The target was a dinitrogenase iron-molybdenum cofactor biosynthesis domain-containing protein from Eubacteriales, possibly a single domain of it.

Target sequence: MKFRIAMASSNGAEVDLHFGHANEFQIYEIDGEAHHFVESRYTRPCCQHQSHSASRFDKVIELLSDCEAIFVSQIGGGAADYLISKGIRVFEAPYRIDEVLQITLEQGLLDTRERP

Starting binder sequence: QNNLSDEFLREGRELFEAISGRLKELAREGGRDRRRALRLELELIPAFINFTLRLRHVRRRREEEEEEEEEELEEIFEEFLEKYEEIIERANQ

Backbone model:
């Protein structure tokens, strides 16, 4: 099954951005055990107005609306709860992107839901 | 030598699959239970990634010696097992 994931990364190599500060996401498309880089996506700096509002999170959710999961270096409990309430899977994985991808795909970590 | 790391990865994977099955059951009930399942998954996935990477780090050092290696592998597995027990308890509440 084909799907997309987002990695919060400033350098394309590591998941190095905290969710609350992430202005750049690297998008990967997953097809079975295969994957490929799709594009970088950018969002406005969330801190321009020093707001941790639900509307800020909605902008990121819309930006990543085609992604099955989001990997970040860190996420606060309130943001995580909000994303979960929207059905968004978010995970802290402050490691190299290639390692996160390899483990996630080899071990089928994102396919934890029962399939018809 | 490398068999112990592979053994712990296999055992850890079995625990991961067991708890994923419980989370899928919880998620099928919908509503609050679905959100609880997603919250627990948020903890489970990172824990398993960390566990796997730590086992690999020890494996890369395998040309160095190795009673320390066994203790380190056991500690890594024990930490994941503790997380598994925490998560399964919360899933069953």
């Amino acid at each position: 099954m084909k799907f997309r994931i987002a990695m919060a990364s400033s350098n394309g190599a590591e998941v190095d951005l905290h969710f609350g500060h992430a202005n750049e996401f690297q998008i990967y498309e997953i097809d079975g055990e295969a994957h490929h880089f799709v594009e970088s996506r950018y969002t406005r700096p969330c801190c321009q107005h020093q707001s941790h509002s639900a509307s800020r999170f909605d902008k990121v959710i819309e930006l990543l609306s085609d992604c099955e999961a989001i990997f970040v270096s860190q996420i606060g409990g309130g943001a995580a709860d909000y994303l979960i309430s929207k059905g968004i899977r978010v995970f802290e994985a402050p490691y190299r992107i290639d390692e996160v991808l390899q483990i996630t795909l080899e071990q089928g970590l994102l396919d934890t839901r029962e399939r018809p | 030598q490398n068999n112990l790391s592979d053994e712990f990865l296999r055992e850890g994977r079995e625990l991961f699959e067991a708890i994923s099955g419980r989370l899928k059951e919880l998620a099928r009930e919908g509503g609050r239970d679905r959100r609880r399942a997603l919250r627990l998954e948020l903890e489970l996935i990172p824990a398993f990634i960390n566990f796997t990477l730590r086992l690999r780090h020890v494996r890369r050092r395998r040309e160095e010696e190795e009673e320390e290696e066994e203790e380190e592998l056991e500690e890594i597995f024990e930490e994941f097992l503790e997380k598994y027990e925490e998560i399964i308890e919360r899933a069953n509440q």

None of these binders was made or assayed, and all structures and effects on binding are predictions.

In the first round, the binder's Leu42 to Tyr variant was predicted to bind the target far more avidly than the starting design. Leu42, in helix 2, had rested against target Ile84 alone, whereas the tyrosine also reached target Ile75, Ala80 and Val90. The larger ring probably filled a hydrophobic patch that leucine had left partly uncovered. This variant became the working design.

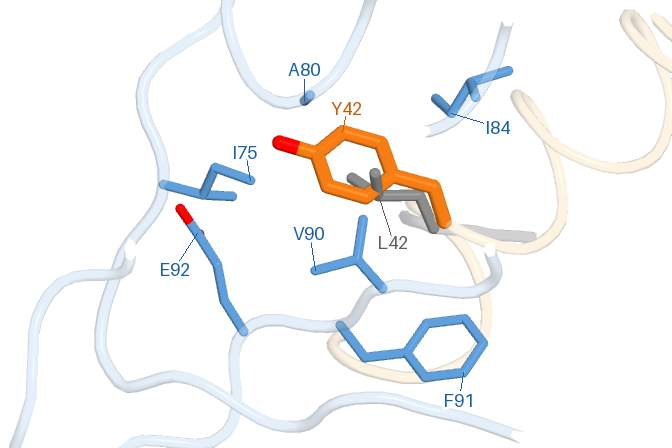
Leu42 to Tyr beside target Ile75, Ala80, Ile84 and Val90, with the old side chain gray, the new one orange and target residues blue. Each close-up shows one of several predicted models, with close polar atoms joined by dashes; only those that persist from model to model count as bonds in the text.

As a result of Glu41 to Lys and Tyr42 to Phe in round 2, predicted affinity fell. Phe42 kept the tyrosine's contacts, but Lys41 gave up a salt bridge with target Arg89 and contact with target Phe91, and set a positive charge near that arginine. Repulsion was a plausible cause, although the missing tyrosine hydroxyl was not examined separately. Both mutations were dropped.

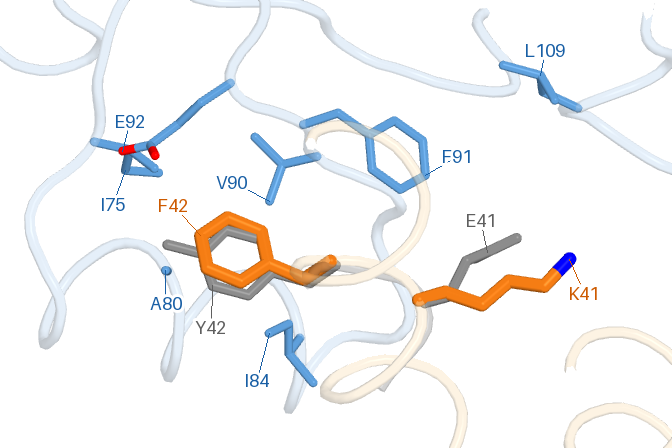
Glu41 to Lys and Tyr42 to Phe, with target Ile75, Ala80, Ile84, Val90 and Phe91.

Asn50 to Ser, in round 3, left the modelled interaction about the same. The helix 2 asparagine had hydrogen-bonded to target Tyr95, which the shorter serine only grazed, while binder Arg34 gained contact with target Pro116. The hydrogen bond appeared dispensable, but the mutation was not kept.

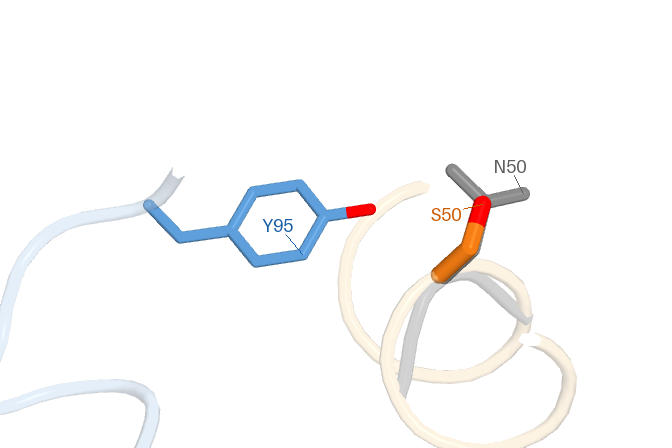
Asn50 to Ser beside target Tyr95.

With Phe16 to Lys and Arg56 to Lys present in round 4, the binder's hold was expected to stay much as it was. In helix 1, position 16 exchanged nonpolar contact with target Leu109 for a hydrogen bond to the backbone of target Gln107, perhaps an even trade. In helix 2, Lys56 preserved the salt bridge with target Glu106. The working design was unchanged.

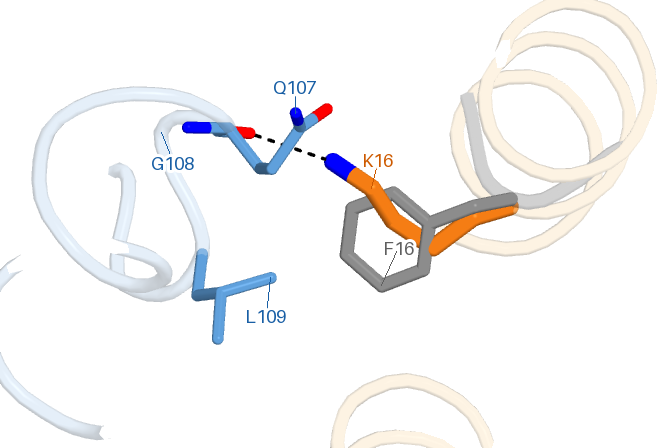
Phe16 to Lys near target Gln107, Gly108 and Leu109.

In round 5, Ile45 to Pro was predicted to reduce affinity greatly compared with the working design. Ile45 had lain against target Phe91 and Leu109, and proline reached only Phe91. Binder Arg13, Lys24 and Leu38 also lost interactions, with target Gln107, Asp111 and Gly87 respectively. Proline lacks the amide hydrogen needed for helical hydrogen bonding, so it may have distorted helix 2 as well as removing hydrophobic bulk. It was discarded.

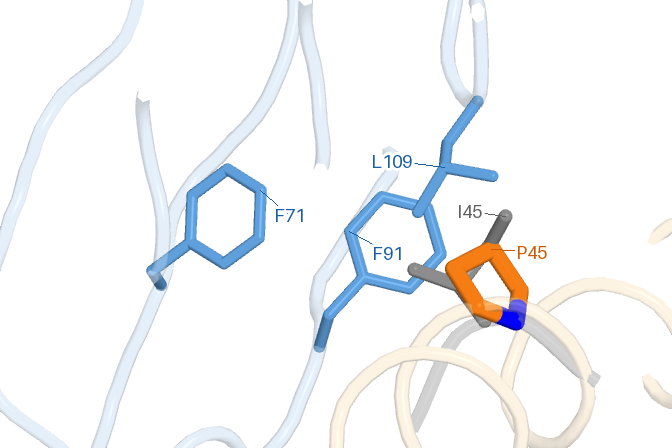
Ile45 to Pro with target Phe71, Phe91 and Leu109.

The Gly21 to Asn variant of round 6 was judged likely to bind about as well as the working design. Neither residue at this helix 1 position engaged the target consistently, and a new contact between binder Ala27 and target Pro116 brought no evident benefit. Gly21 was retained.

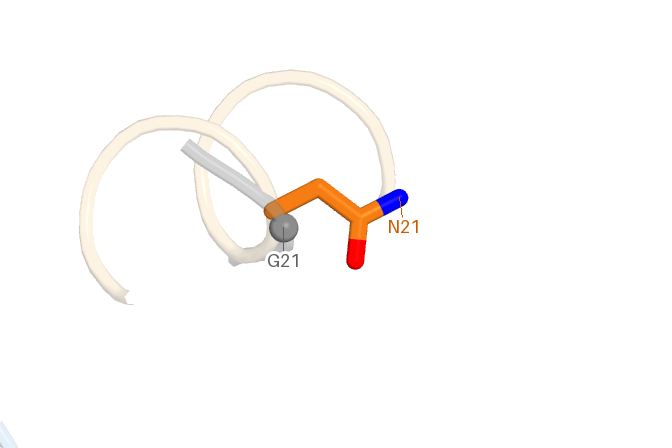
Gly21 to Asn, with no target residue close enough to show.

Glu65 to Gly and Tyr84 to Arg, combined in round 7, produced a large gain in computed affinity. Binder position 65 lay in a loop and position 84 in helix 3, and neither had lasting contact with the target before or after. The contacts therefore did not explain the gain. An effect on the binder's own fold was possible, but neither mutation could be credited alone. Both joined Tyr42 in the working design.

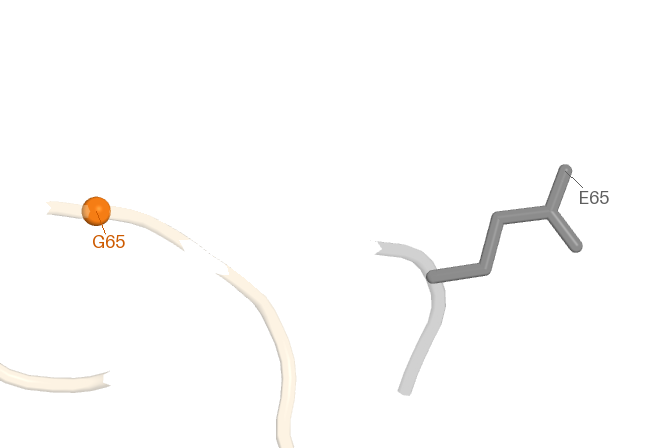
Glu65 to Gly, with the earlier binder superimposed on the new model and no target residue in range.

Round 8 introduced Pro46 to Ser, which greatly weakened the predicted interaction. The helix 2 proline had sat against target Phe91 and Glu92. Serine stayed beside Glu92 and hydrogen-bonded to its backbone, but lost Phe91. Elsewhere, binder Arg13 and Arg39 gained hydrogen bonds to the target backbone and Tyr42 reached Phe91, while binder Leu38 and Ile49 parted from target Gly87 and Ile103. The new bonds apparently could not replace the nonpolar fit of the proline ring, and Pro46 stayed.

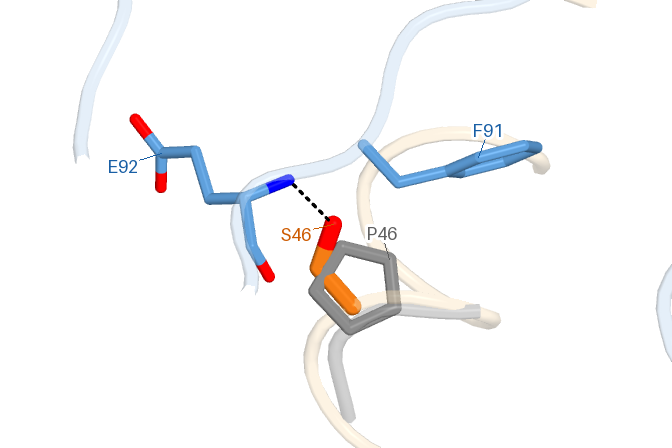
Pro46 to Ser beside target Phe91 and Glu92.

When Pro46 to Ser was paired with Phe48 to Tyr in round 9, the binder's hold was expected to loosen. Ser46 again bonded to the backbone of target Glu92 without touching Phe91. Tyr48 kept the phenylalanine's contacts with target Gln107 and Leu109 and added a hydrogen bond to Gln107. The loss was smaller than with Ser46 alone, suggesting partial compensation by Tyr48, but the pair was not adopted.

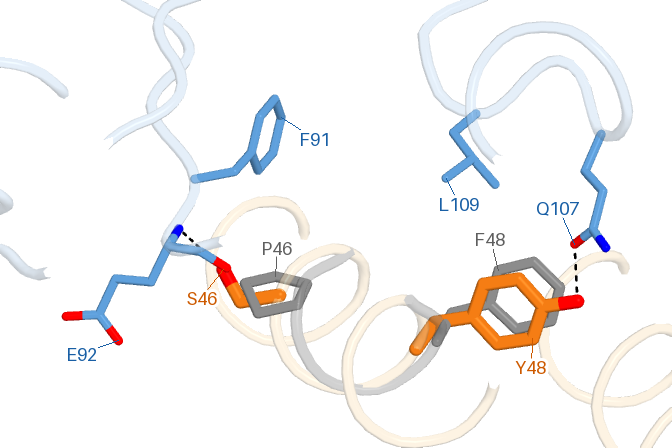
Pro46 to Ser and Phe48 to Tyr, with target Phe91, Glu92, Gln107 and Leu109.

In round 10, Glu25 to Arg was predicted to preserve affinity. Neither side chain at this helix 1 site made a persistent target contact, which probably explained why reversing the charge mattered so little. The working design kept Glu25.

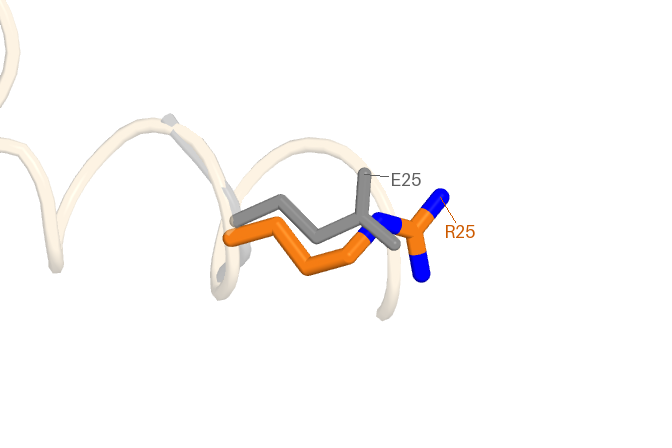
Glu25 to Arg, with no target residue nearby.

Gly21 to Asn returned in round 11, now alongside Gly65 and Arg84, and the variant was expected to bind about as well as the working design. Position 21 still did not engage the target, and the mutation was again left out.

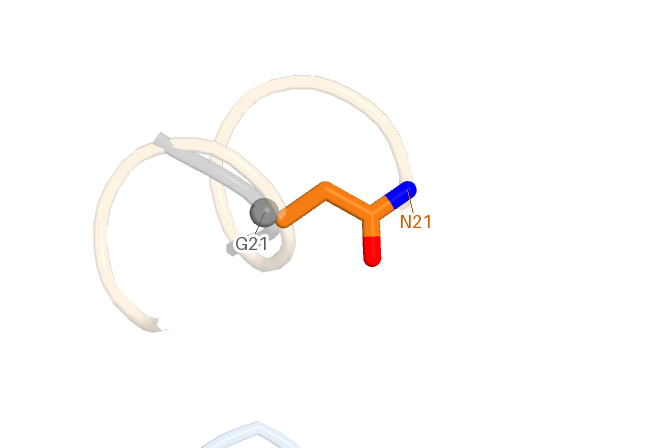
Gly21 to Asn, with no target residue in range.

With Gly21 to Asn and Asn50 to Ser together in round 12, computed affinity was neither gained nor lost to any clear degree. Asn21 found no partner, and Ser50 gave up the hydrogen bond to target Tyr95, as before. Neither was carried forward.

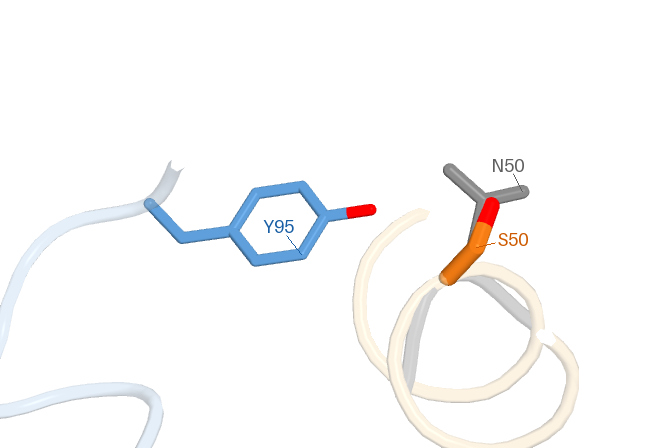
Asn50 to Ser next to target Tyr95.

Round 13 combined Gly21 to Asn with Ala91 to Leu, which left the modelled interaction essentially alone. Binder position 91, in helix 3, made no regular target contact as either residue, nor did position 21, so the added bulk had nothing on the target to cover. Both were set aside.

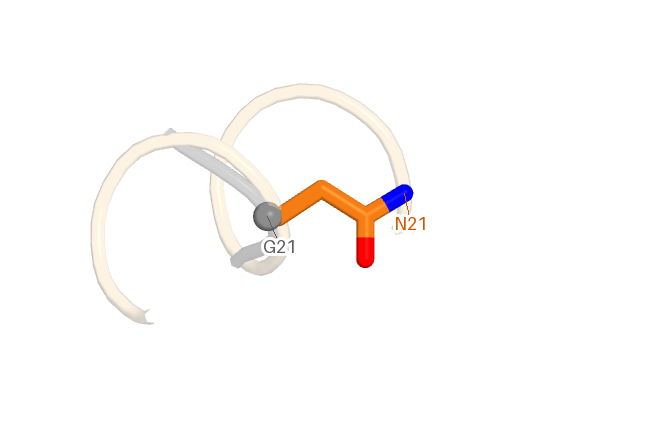
Gly21 to Asn, without any target residue close enough to draw.

With Arg35 to Tyr and Arg39 to Pro in place in round 14, the binder's hold was predicted to loosen sharply. In helix 2, Arg35 had touched target Ser85, while Arg39 had formed a salt bridge with target Asp81 and leaned on target Ile84. Neither replacement maintained any contact, and binder Leu38 and Pro46 lost target Gly87 and Glu92. The broken charge pair and a proline within the helix were both plausible causes, though the mutations were not separated. The pair was rejected.

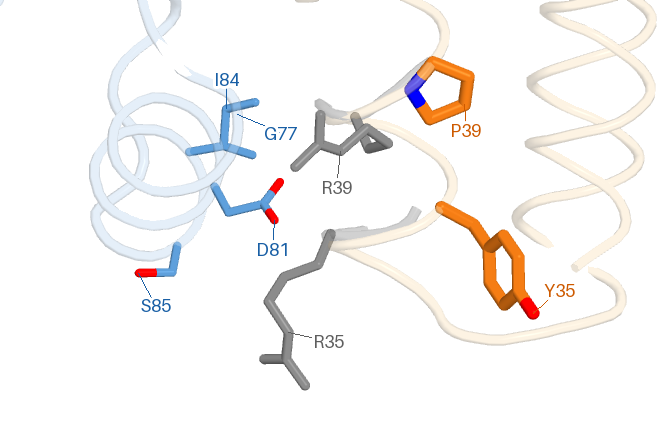
Arg35 to Tyr and Arg39 to Pro, with target Gly77, Asp81, Ile84 and Ser85.

In round 15, Arg60 to Pro was predicted to reduce affinity. The arginine had only brushed target Glu99, and proline made no lasting contact. So small a change in contacts hardly accounted for the decline, which may instead have reflected disturbance of helix 2. Arg60 was kept.

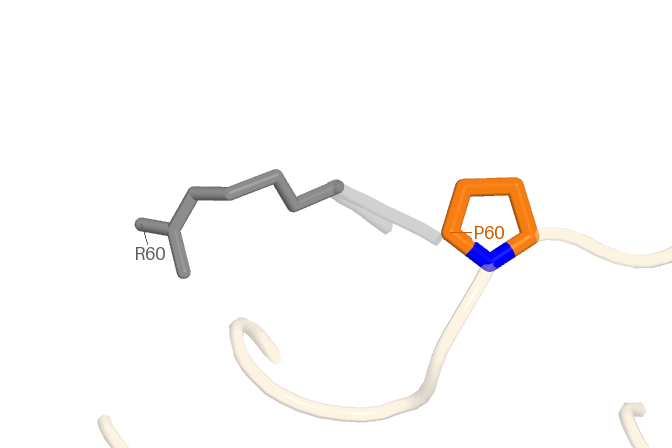
Arg60 to Pro, with the earlier binder overlaid on the new model and no target residue in range.

The Leu38 to Lys variant of round 16 was expected to bind about as well as the working design. Leucine had lain against target Gly87, whereas lysine only skimmed target Ile84. This helix 2 position seemed to tolerate a polar side chain, but the mutation was not taken up.

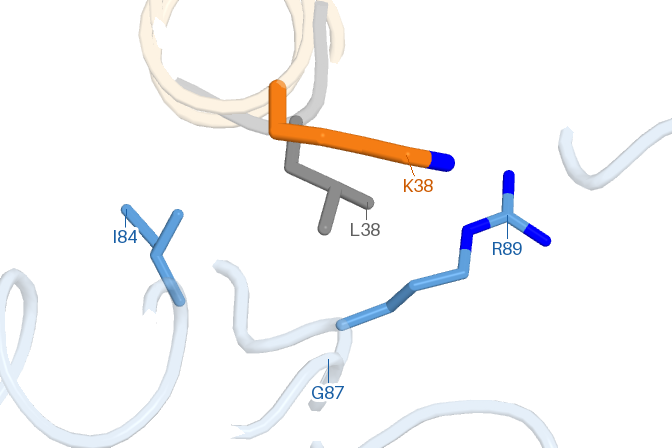
Leu38 to Lys near target Ile84, Gly87 and Arg89.

As a result of Arg34 to His and Glu41 to Pro in round 17, much of the predicted affinity was lost. His34 removed a positive charge from near target Arg115, which in principle should have helped. Pro41, however, lost the salt bridge with target Arg89 and nearly all contact with target Phe91, and may have bent helix 2. It was the likelier cause, though not isolated. New contacts from binder Arg56 to target Gln102 and Ile103 did not compensate, and both mutations were dropped.

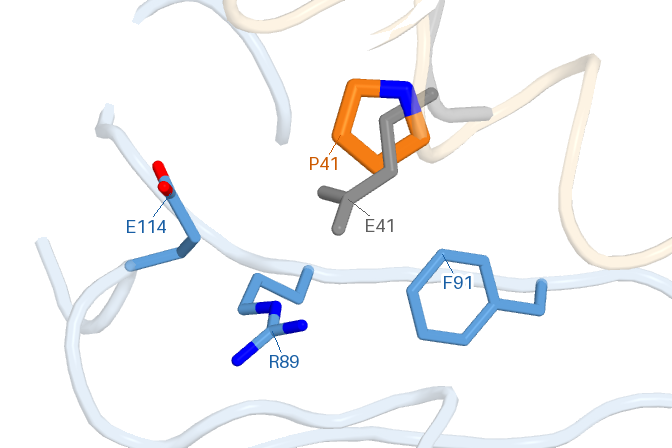
Glu41 to Pro with target Arg89, Phe91 and Glu114.

Lys24 to His and Leu53 to Phe, in round 18, weakened the computed interaction. In helix 1, Lys24 had formed a salt bridge with target Asp111 and touched target Glu114, while histidine made only glancing contact with target Asp111 and Thr112. In helix 2, Phe53 kept the leucine's contacts with target Tyr95 and Glu99 but lost Ile103. Either change could have been responsible, and neither was kept.

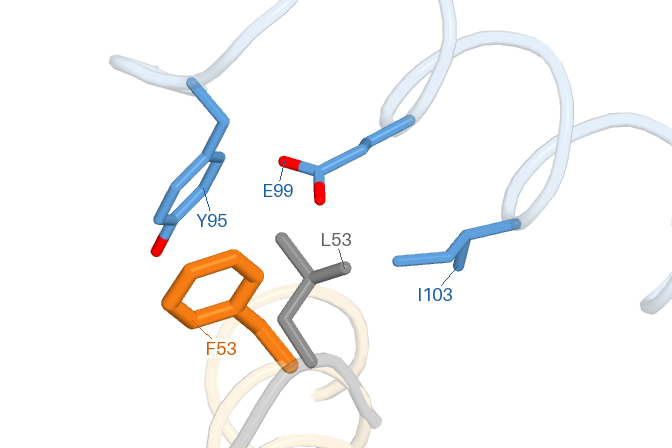
Leu53 to Phe with target Tyr95, Glu99 and Ile103.

Given Phe16 to Leu and Glu41 to Asp in round 19, the binder's hold was expected to loosen. Leu16 scarcely reached target Leu109, while Asp41 retained both the salt bridge with target Arg89 and contact with target Phe91. Unlike the lysine tried earlier, Leu16 offered no hydrogen bond in exchange for the ring, but the shorter acid might also have paired less well. The working design stood.

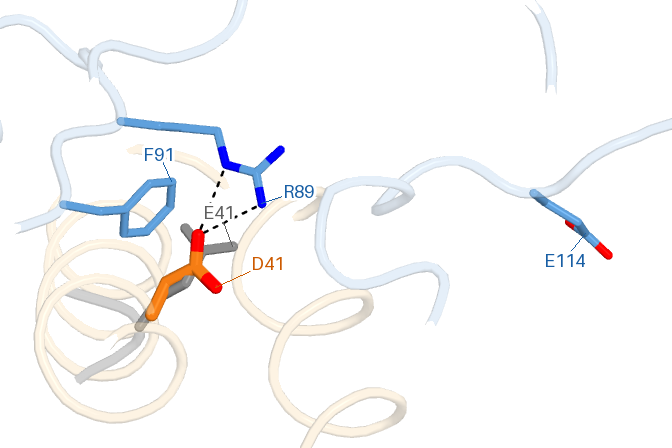
Glu41 to Asp with target Arg89, Phe91 and Glu114.

The best design overall was that of round 7, carrying Leu42 to Tyr, Glu65 to Gly and Tyr84 to Arg. It was predicted to bind far better than the starting design, through a confidently modelled interface.

Final binder sequence: QNNLSDEFLREGRELFEAISGRLKELAREGGRDRRRALRLEYELIPAFINFTLRLRHVRRRREEGEEEEEEELEEIFEEFLEKREEIIERANQ

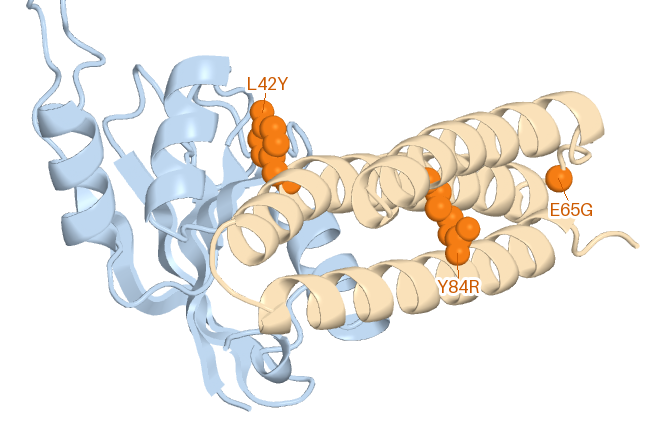
The final complex, with the target pale blue, the binder pale orange and side chains differing from the start as orange spheres.

Overall, the predictions favored a binder whose helix 2 presented a nonpolar face to the target. They preferred a large aromatic residue, tyrosine, at binder position 42, against target Ile75, Ala80, Ile84 and Val90, together with Ile45 and Pro46 over target Phe91. Binder Phe48, Ile49, Thr52 and Leu53 extended this face across target Leu109, Tyr95 and Ile103. Around it, the favored design paired binder Glu41 with target Arg89, and binder Lys24, Arg39 and Arg56 with target Asp111, Asp81 and Glu106, although these charges were only ever changed alongside other mutations. Binder positions 21, 25, 38, 50 and 91 tolerated the substitutions tried, while Gly65 and Arg84 helped as a pair without contacting the target.

The predictions disfavored variants that placed a positive charge by target Arg89, replaced binder Pro46 with serine, or put a new proline into helix 2 at position 39, 41, 45 or 60.